Biochemist: What surface does this nanobody cover on its target, an ACT domain-containing protein from Terriglobus?

Target: MTWTFELSATQTHLFFQRVLQVFETQRVNIRSFTGESSQNTITITVRFDCEVQHAYRIEALLHRLSGMDTITVQCHP

Starting nanobody: QVQLQESGGGLVQAGGSLRLSCAVSGITSSKYHNYWYRQAPGKQRELVAIIYPGGITFYADSAKGRFTISRDNTKNTVYLQMDNLKPEDTAVYYCNANVNGRHYWGQGTQVTVSS

The predicted pose of the binder on its target:
């Protein structure tokens, strides 16, 4: 399954690196990783492949990051 | 349209319990994620708990062991049972649903924990 996660967060130290580290330690196939930073906010969009239970675990891990607010999750079967 | 309505907030003494409810309407599918967030004055909104389709749950460290998220699919209602409440749990609590790649928010319910 292909997933799109859109992360919305406030600026925190090394936020881009911490997000990328979560995906890399989970050893998923990352299709794209894009990010924009504007004043006090960061938006990151990640497209990747994994099974449903693994995607839920990745969302949970991402919510542990300082500054994380919402994660919009979409599955593309 | 998708609408969420929280209830069950109020004033409670430390060590007490509250149960929050979130009525979800305007959804024709049970394949959506539910969240509880909270926001204290002057602080960033923070995640409290998640419940996924199939009943899988996640809790923030501040909530783990004290709070329980649950969902009644027959009533389209999400609950947050809050036990052993502390003054630092004082916040507006928001119900949220992620439906087809969009987040929907309730209006919030105030929880105040007095020492």
């Amino acid at each position: 399954m292909t997933w799109t996660f859109e992360l919305s967060a406030t600026q925190t130290h090394l936020f881009f690196q911490r997000v990328l580290q979560v995906f890399e330690t989970q050893r998923v196939n990352i299709r794209s990783f894009t990010g924009e930073s504007s004043q006090n906010t960061i938006t990151i969009t990640v497209r990747f492949d994994c099974e449903v239970q693994h995607a839920y675990r990745i969302e949970a891990l991402l919510h542990r990051l300082s500054g994380m607010d919402t994660i919009t999750v979409q599955c593309h079967p | 349209q998708v609408q969420l309505q929280e209830s069950g907030g109020g004033l409670v003494q430390a060590g007490g319990s509250l149960r929050l409810s979130c009525a979800v309407s305007g959804i024709t599918s049970s394949k959506y994620h539910n969240y509880w967030y909270r926001q204290a004055p002057g602080k960033q909104r923070e995640l409290v708990a998640i419940i996924y389709p199939g009943g899988i749950t996640f809790y923030a460290d501040s909530a783990k062991g004290r709070f329980t998220i649950s969902r009644d699919n027959t009533k389209n209602t999400v609950y947050l049972q809050m036990d052993n409440l502390k003054p630092e749990d004082t916040a507006v609590y928001y119900c949220n649903a992620n439906v087809n790649g969009r987040h929907y928010w309730g209006q919030g319910t105030q929880v105040t924990v007095s020492s």

Structural biologist: A helix bearing target Tyr56, Glu59 and His63, and a neighboring strand around Ile71. Numbering is sequential along each chain, without an antibody scheme. All structures and binding outcomes here are computed, not measured.

Biochemist: In the binder's CDR2, Tyr52 packs against and hydrogen-bonds to target Tyr56 and Glu59, while Ile56 rests on that same Tyr56. Give me a call on Y52K with I56V: keep, cut, or indifferent?

Structural biologist: Cut; predicted binding worsens sharply, with no reliable pose. Lysine could pair with glutamate, but probably cannot replace the ring's packing.

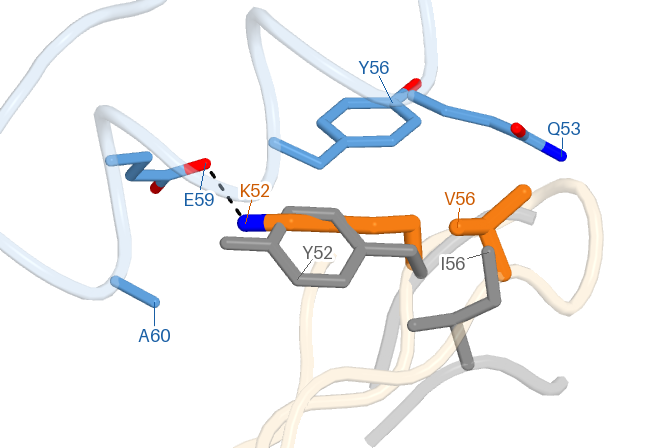
Y52K and I56V near target Tyr56 and Glu59, with old side chains gray, new ones orange and target residues blue. Dashes in these pictures mark polar contacts in a single prediction; the description keeps to bonds found in a majority of the models.

Biochemist: Binder Tyr35, in CDR1, hydrogen-bonds to target Glu59, and binder Ile50 grazes Glu59 and His63. What's the verdict on Y35D, I50N and Y52H?

Structural biologist: Unfavorable: much weaker predicted binding, and no dependable placement. Aspartate may repel target Glu59, though any of these replacements could contribute.

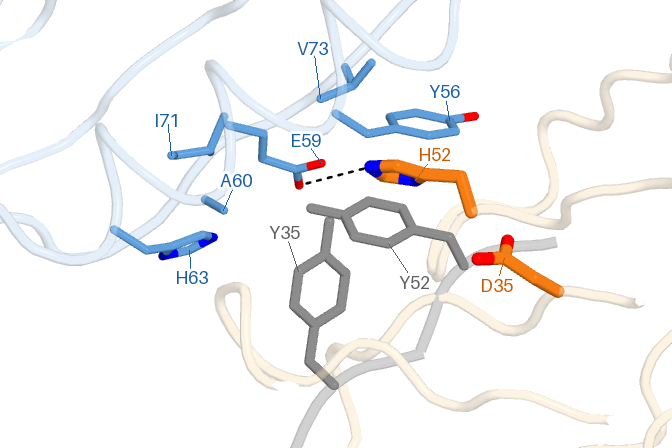
Y52H and Y35D near target Tyr56, Glu59 and His63.

Biochemist: Would Y52F, removing that tyrosine's hydroxyl, disrupt binding alongside V99A, at a CDR3 position without steady contact?

Structural biologist: No, predicted binding improves, making this the best design so far. Phe52 still packs on target Tyr56 and Glu59, so the hydroxyl appears dispensable. Binder His33 gains a hydrogen bond to Glu59, and binder Asn98 one to the target's Ile71 backbone. Ala99 makes no steady contact, but may share the credit.

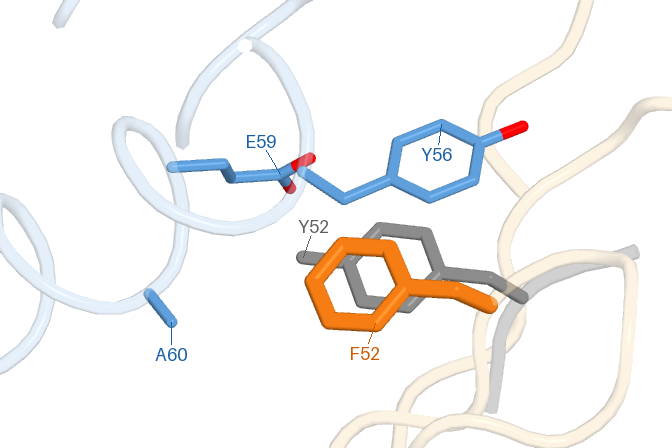
Y52F beside target Tyr56 and Glu59.

Biochemist: From there, binder Ile56 skims target Gln53 and Tyr56, and CDR3's Gly101 skims Thr72 through Gln74. Your call on F52L, I56N and G101F?

Structural biologist: Cut; modelled binding falls steeply and the pose becomes uncertain. Leucine lacks the flat ring, and phenylalanine may crowd the strand.

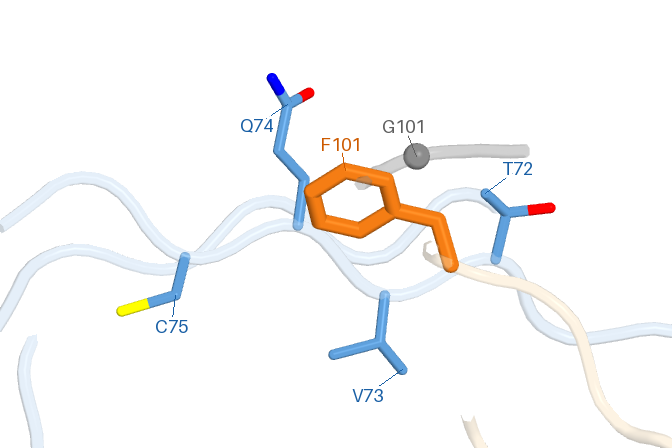
G101F near target Thr72, Val73 and Gln74.

Biochemist: Binder His33 and Pro53 lie against target Tyr56, and binder Ile50 against His63. The verdict on H33F, I50V and P53K?

Structural biologist: Unfavorable: far weaker in the prediction, with no convincing pose. Phenylalanine cannot reproduce the histidine's hydrogen bond to target Glu59, and losing proline may loosen CDR2.

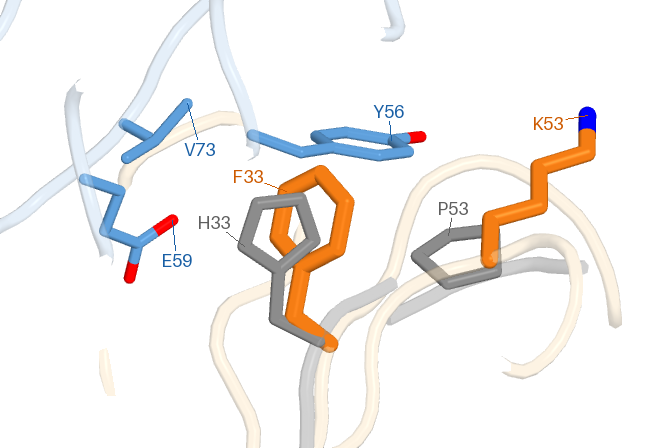
H33F and P53K laid onto the earlier pose, near target Tyr56 and Glu59.

Biochemist: Binder Ser29 has no steady partner, while His33 and Asn98 hydrogen-bond to the target's helix and strand. Would S29L, H33N and N98L disrupt binding?

Structural biologist: Yes, severely, in the model, which finds no trustworthy arrangement. Altering both polar contacts together may be too much.

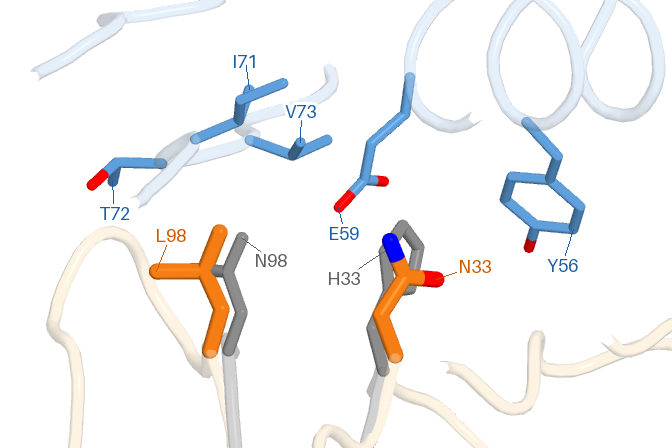
N98L and H33N laid onto the earlier pose, near target Glu59 and Ile71.

Biochemist: Binder Phe58, in CDR2, covers target Ala60 and Arg64. Keep or cut F58Y, paired with N98L at the strand contact?

Structural biologist: Cut; predicted binding is far worse, without a settled pose. Leucine's side chain cannot hydrogen-bond to the strand, but the pairing leaves the cause open.

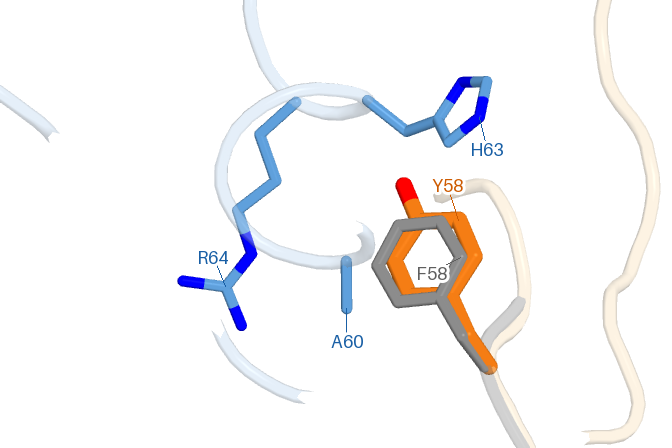
F58Y laid onto the earlier pose, near target Ala60 and Arg64.

Biochemist: What's the verdict on N98Y and G101V, where the old residues hydrogen-bond to and brush the target strand, respectively?

Structural biologist: Unfavorable: weaker computed binding. Tyr98 packs on target Thr72 and Val73 and bonds to the Val73 backbone, while Val101 meets Gln74. However, binder His33 loses its bond to target Glu59, and binder His103 its packing on Thr72. Added bulk may displace existing contacts.

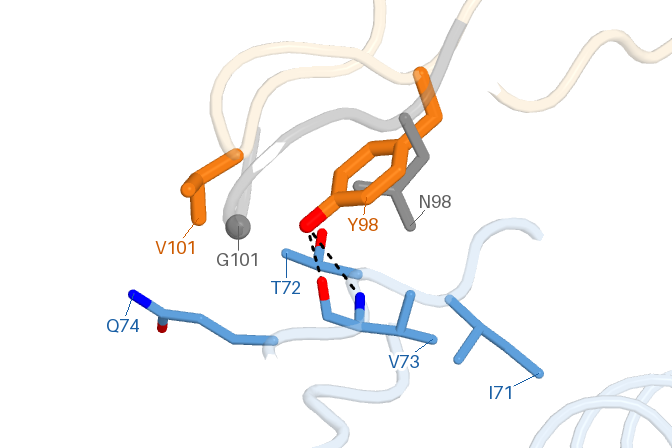
N98Y and G101V along target Ile71 through Gln74.

Biochemist: Would F58T, at the ring covering target Ala60 and Arg64, disrupt binding together with G101P beside the strand?

Structural biologist: Yes, predicted binding suffers greatly. Thr58 reaches only target Ala60, and Pro101 hardly meets Thr72. Binder Asn100 gains packing on target Gln74, but binder Tyr37 loses it on Asp69. Threonine may be too small, or proline too restrictive.

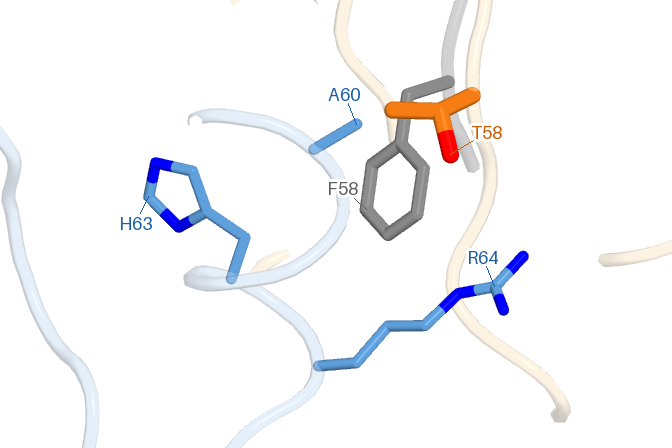
F58T near target Ala60 and Arg64.

Biochemist: Your call on Y35L and I50V, whose current residues touch target Glu59 and His63, respectively?

Structural biologist: Cut; expected binding drops heavily, with no credible pose. Leucine cannot hydrogen-bond to the glutamate, and valine may leave a gap against the helix.

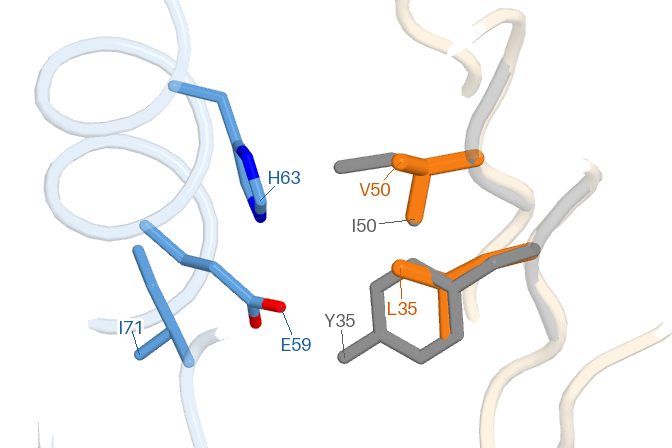
Y35L and I50V laid onto the earlier pose, near target Glu59 and His63.

Biochemist: CDR3's His103 lies along target Thr70 through Thr72, bonding to the Ile71 backbone, with binder Gly101 lightly touching nearby. The verdict on G101I and H103W?

Structural biologist: Unfavorable: much weaker modelled binding, and the placement is unresolved. Both replacements add bulk, perhaps more than fits against this strand.

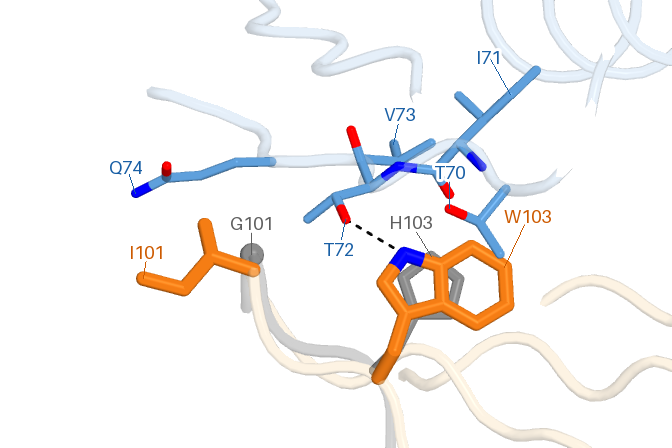
H103W and G101I along target Thr70 through Gln74.

Biochemist: Would I50V and G101D disrupt binding, given the old contacts with target His63 and, faintly, the strand?

Structural biologist: Yes, the predicted loss is large, with no clear pose. Reduced helix packing or lost glycine flexibility could explain it.

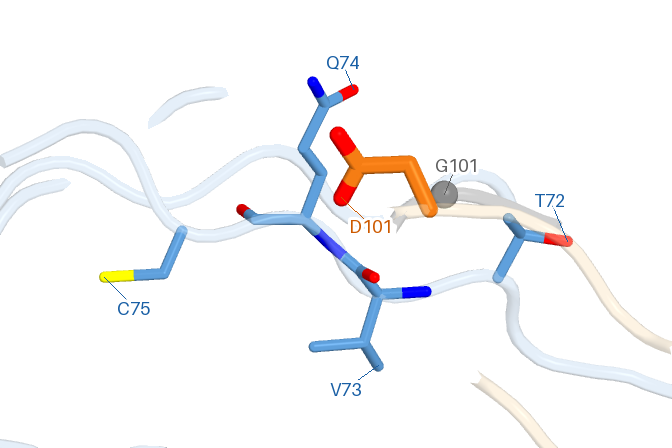
G101D laid onto the earlier pose, near target Thr72 through Gln74.

Biochemist: Keep or cut I50V with N98G, shortening the side chains that meet target His63 and Ile71?

Structural biologist: Cut; computed binding is far poorer, and no pose is secure. Every design containing I50V has fared badly, which casts suspicion on it, though it never appears alone.

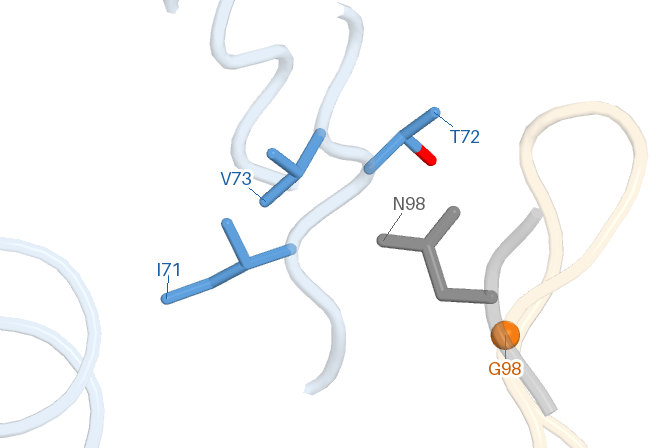
N98G near target Ile71 through Val73.

Biochemist: CDR1's Ser29 and Tyr32 lack steady contacts, while binder Phe58 covers target Ala60 and Arg64. The verdict on S29I, Y32N and F58Y?

Structural biologist: Favorable: much stronger predicted binding, and now the best design so far. Ile29 and Asn32 have no steady partners, Tyr58 packs only on target Ala60, and binder Asn98 loses its bond to Ile71. The contacts don't explain the gain. Tyr58 is evidently acceptable here, suggesting N98L was the earlier pair's problem.

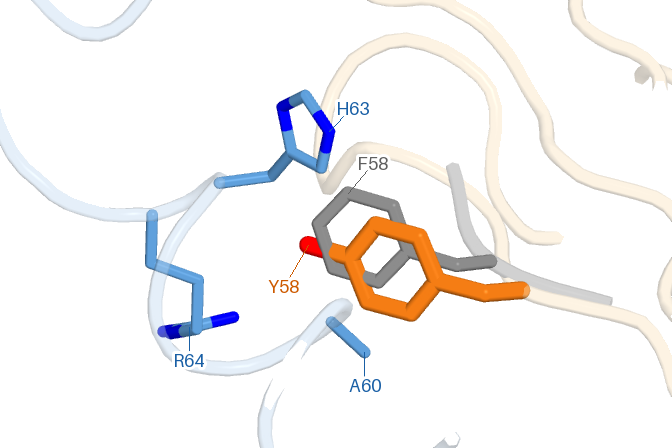
F58Y beside target Ala60 and Arg64.

Biochemist: In that design, binder Phe52 still rests on target Tyr56 and Glu59, while binder Gly101 and Arg102 graze Thr72. Would F52M, G101P and R102K disrupt binding?

Structural biologist: Yes, strongly, according to the prediction. Met52 packs only on target Tyr56, and Pro101 and Lys102 remain marginal. Binder Asn98 regains its strand bond, but binder Ile56 loses packing on target Gln53. A flexible chain probably covers the helix less well than a ring, though proline may also hurt.

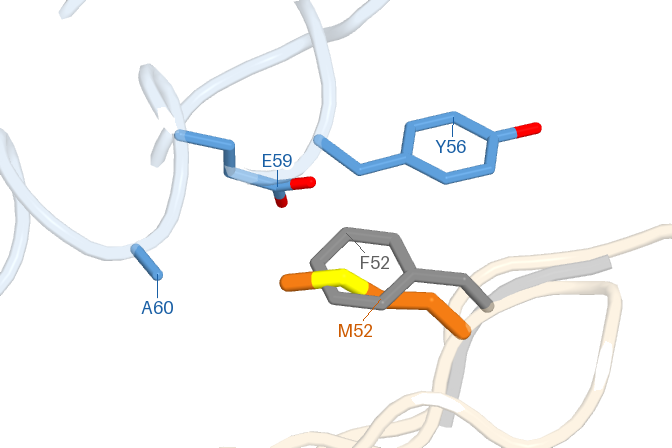
F52M near target Tyr56 and Glu59.

Biochemist: Binder Tyr35 bonds to target Glu59, Tyr58 rests on Ala60, and Gly101 brushes Thr72 and Gln74. Your call on Y35R, Y58F and G101D?

Structural biologist: Cut; predicted binding worsens greatly. Yet Arg35 forms a salt bridge with target Glu59 and bonds to the Ile71 backbone, Phe58 retains Ala60, Asp101 bonds to Gln74, and binder His103 bonds to Thr72. Perhaps stripping water from the new charges costs more than these contacts repay.

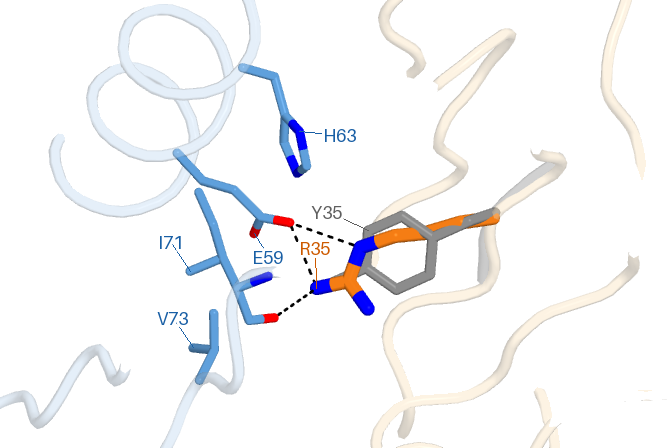
Y35R near target Glu59 and Ile71.

Biochemist: Binder Asn34, in CDR1, has no steady contact, and binder Ile56 packs on target Gln53. The verdict on N34M and I56P?

Structural biologist: Favorable: stronger modelled binding, so both carry forward. Met34 has no steady contact either, and Pro56 only skims target Gln53, but binder Ile50 gains packing on Glu59. The replacements may help indirectly by shaping the loops.

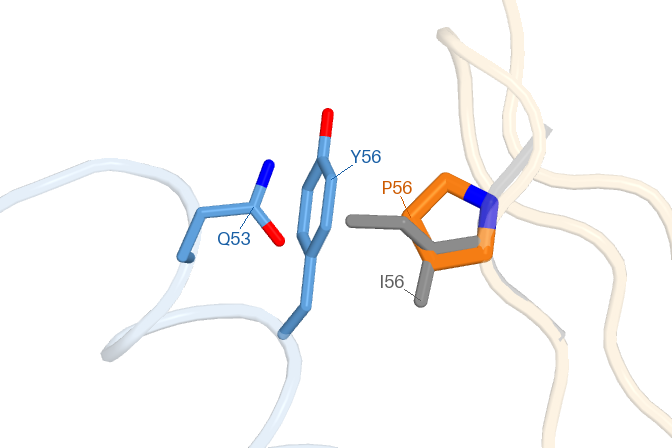
I56P near target Gln53 and Tyr56.

Biochemist: Which design is best overall, and what does this target want?

Structural biologist: That one, with a confident interface and far better predicted binding than the start. It carries S29I, Y32N, N34M, Y52F, I56P, F58Y and V99A.

Final nanobody: QVQLQESGGGLVQAGGSLRLSCAVSGITISKNHMYWYRQAPGKQRELVAIIFPGGPTYYADSAKGRFTISRDNTKNTVYLQMDNLKPEDTAVYYCNANANGRHYWGQGTQVTVSS

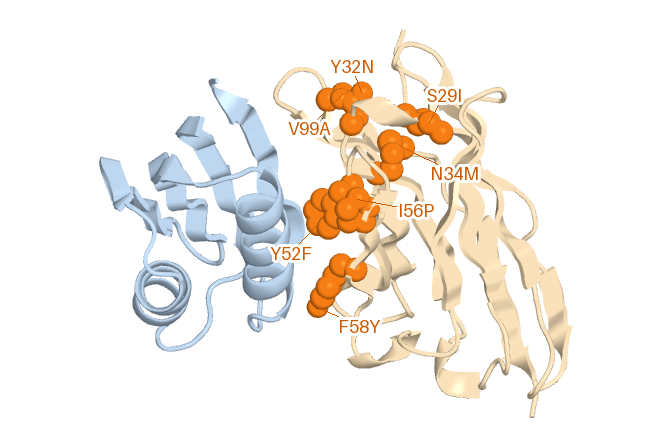
The whole final complex, with the target pale blue, the binder pale orange and changed side chains as orange spheres.

Structural biologist: On the helix, the predictions favor rings at binder positions 33, 52 and 53 against target Tyr56, with His33 and Tyr35 hydrogen-bonding to Glu59 and Ile50 packing beside it. Binder Tyr58 covers target Ala60, and binder Asp61 pairs with Arg64.

Along the strand, they favor modest polar side chains that can bond to backbone: binder Asn98 to target Val73, and binder His103 to Ile71. The framework, never varied, also contributes: Tyr37 and Arg45 hold target Asp69, Gln44 bonds to Thr10 and Gly67, Leu47 packs on His63, and Trp105 on Thr70.

They argue against shortening binder Ile50, giving up the six-membered aromatic rings at 35, 52 or 58, or replacing Asn98 or Gly101. Because replacements always come in groups, each of those cautions is an inference.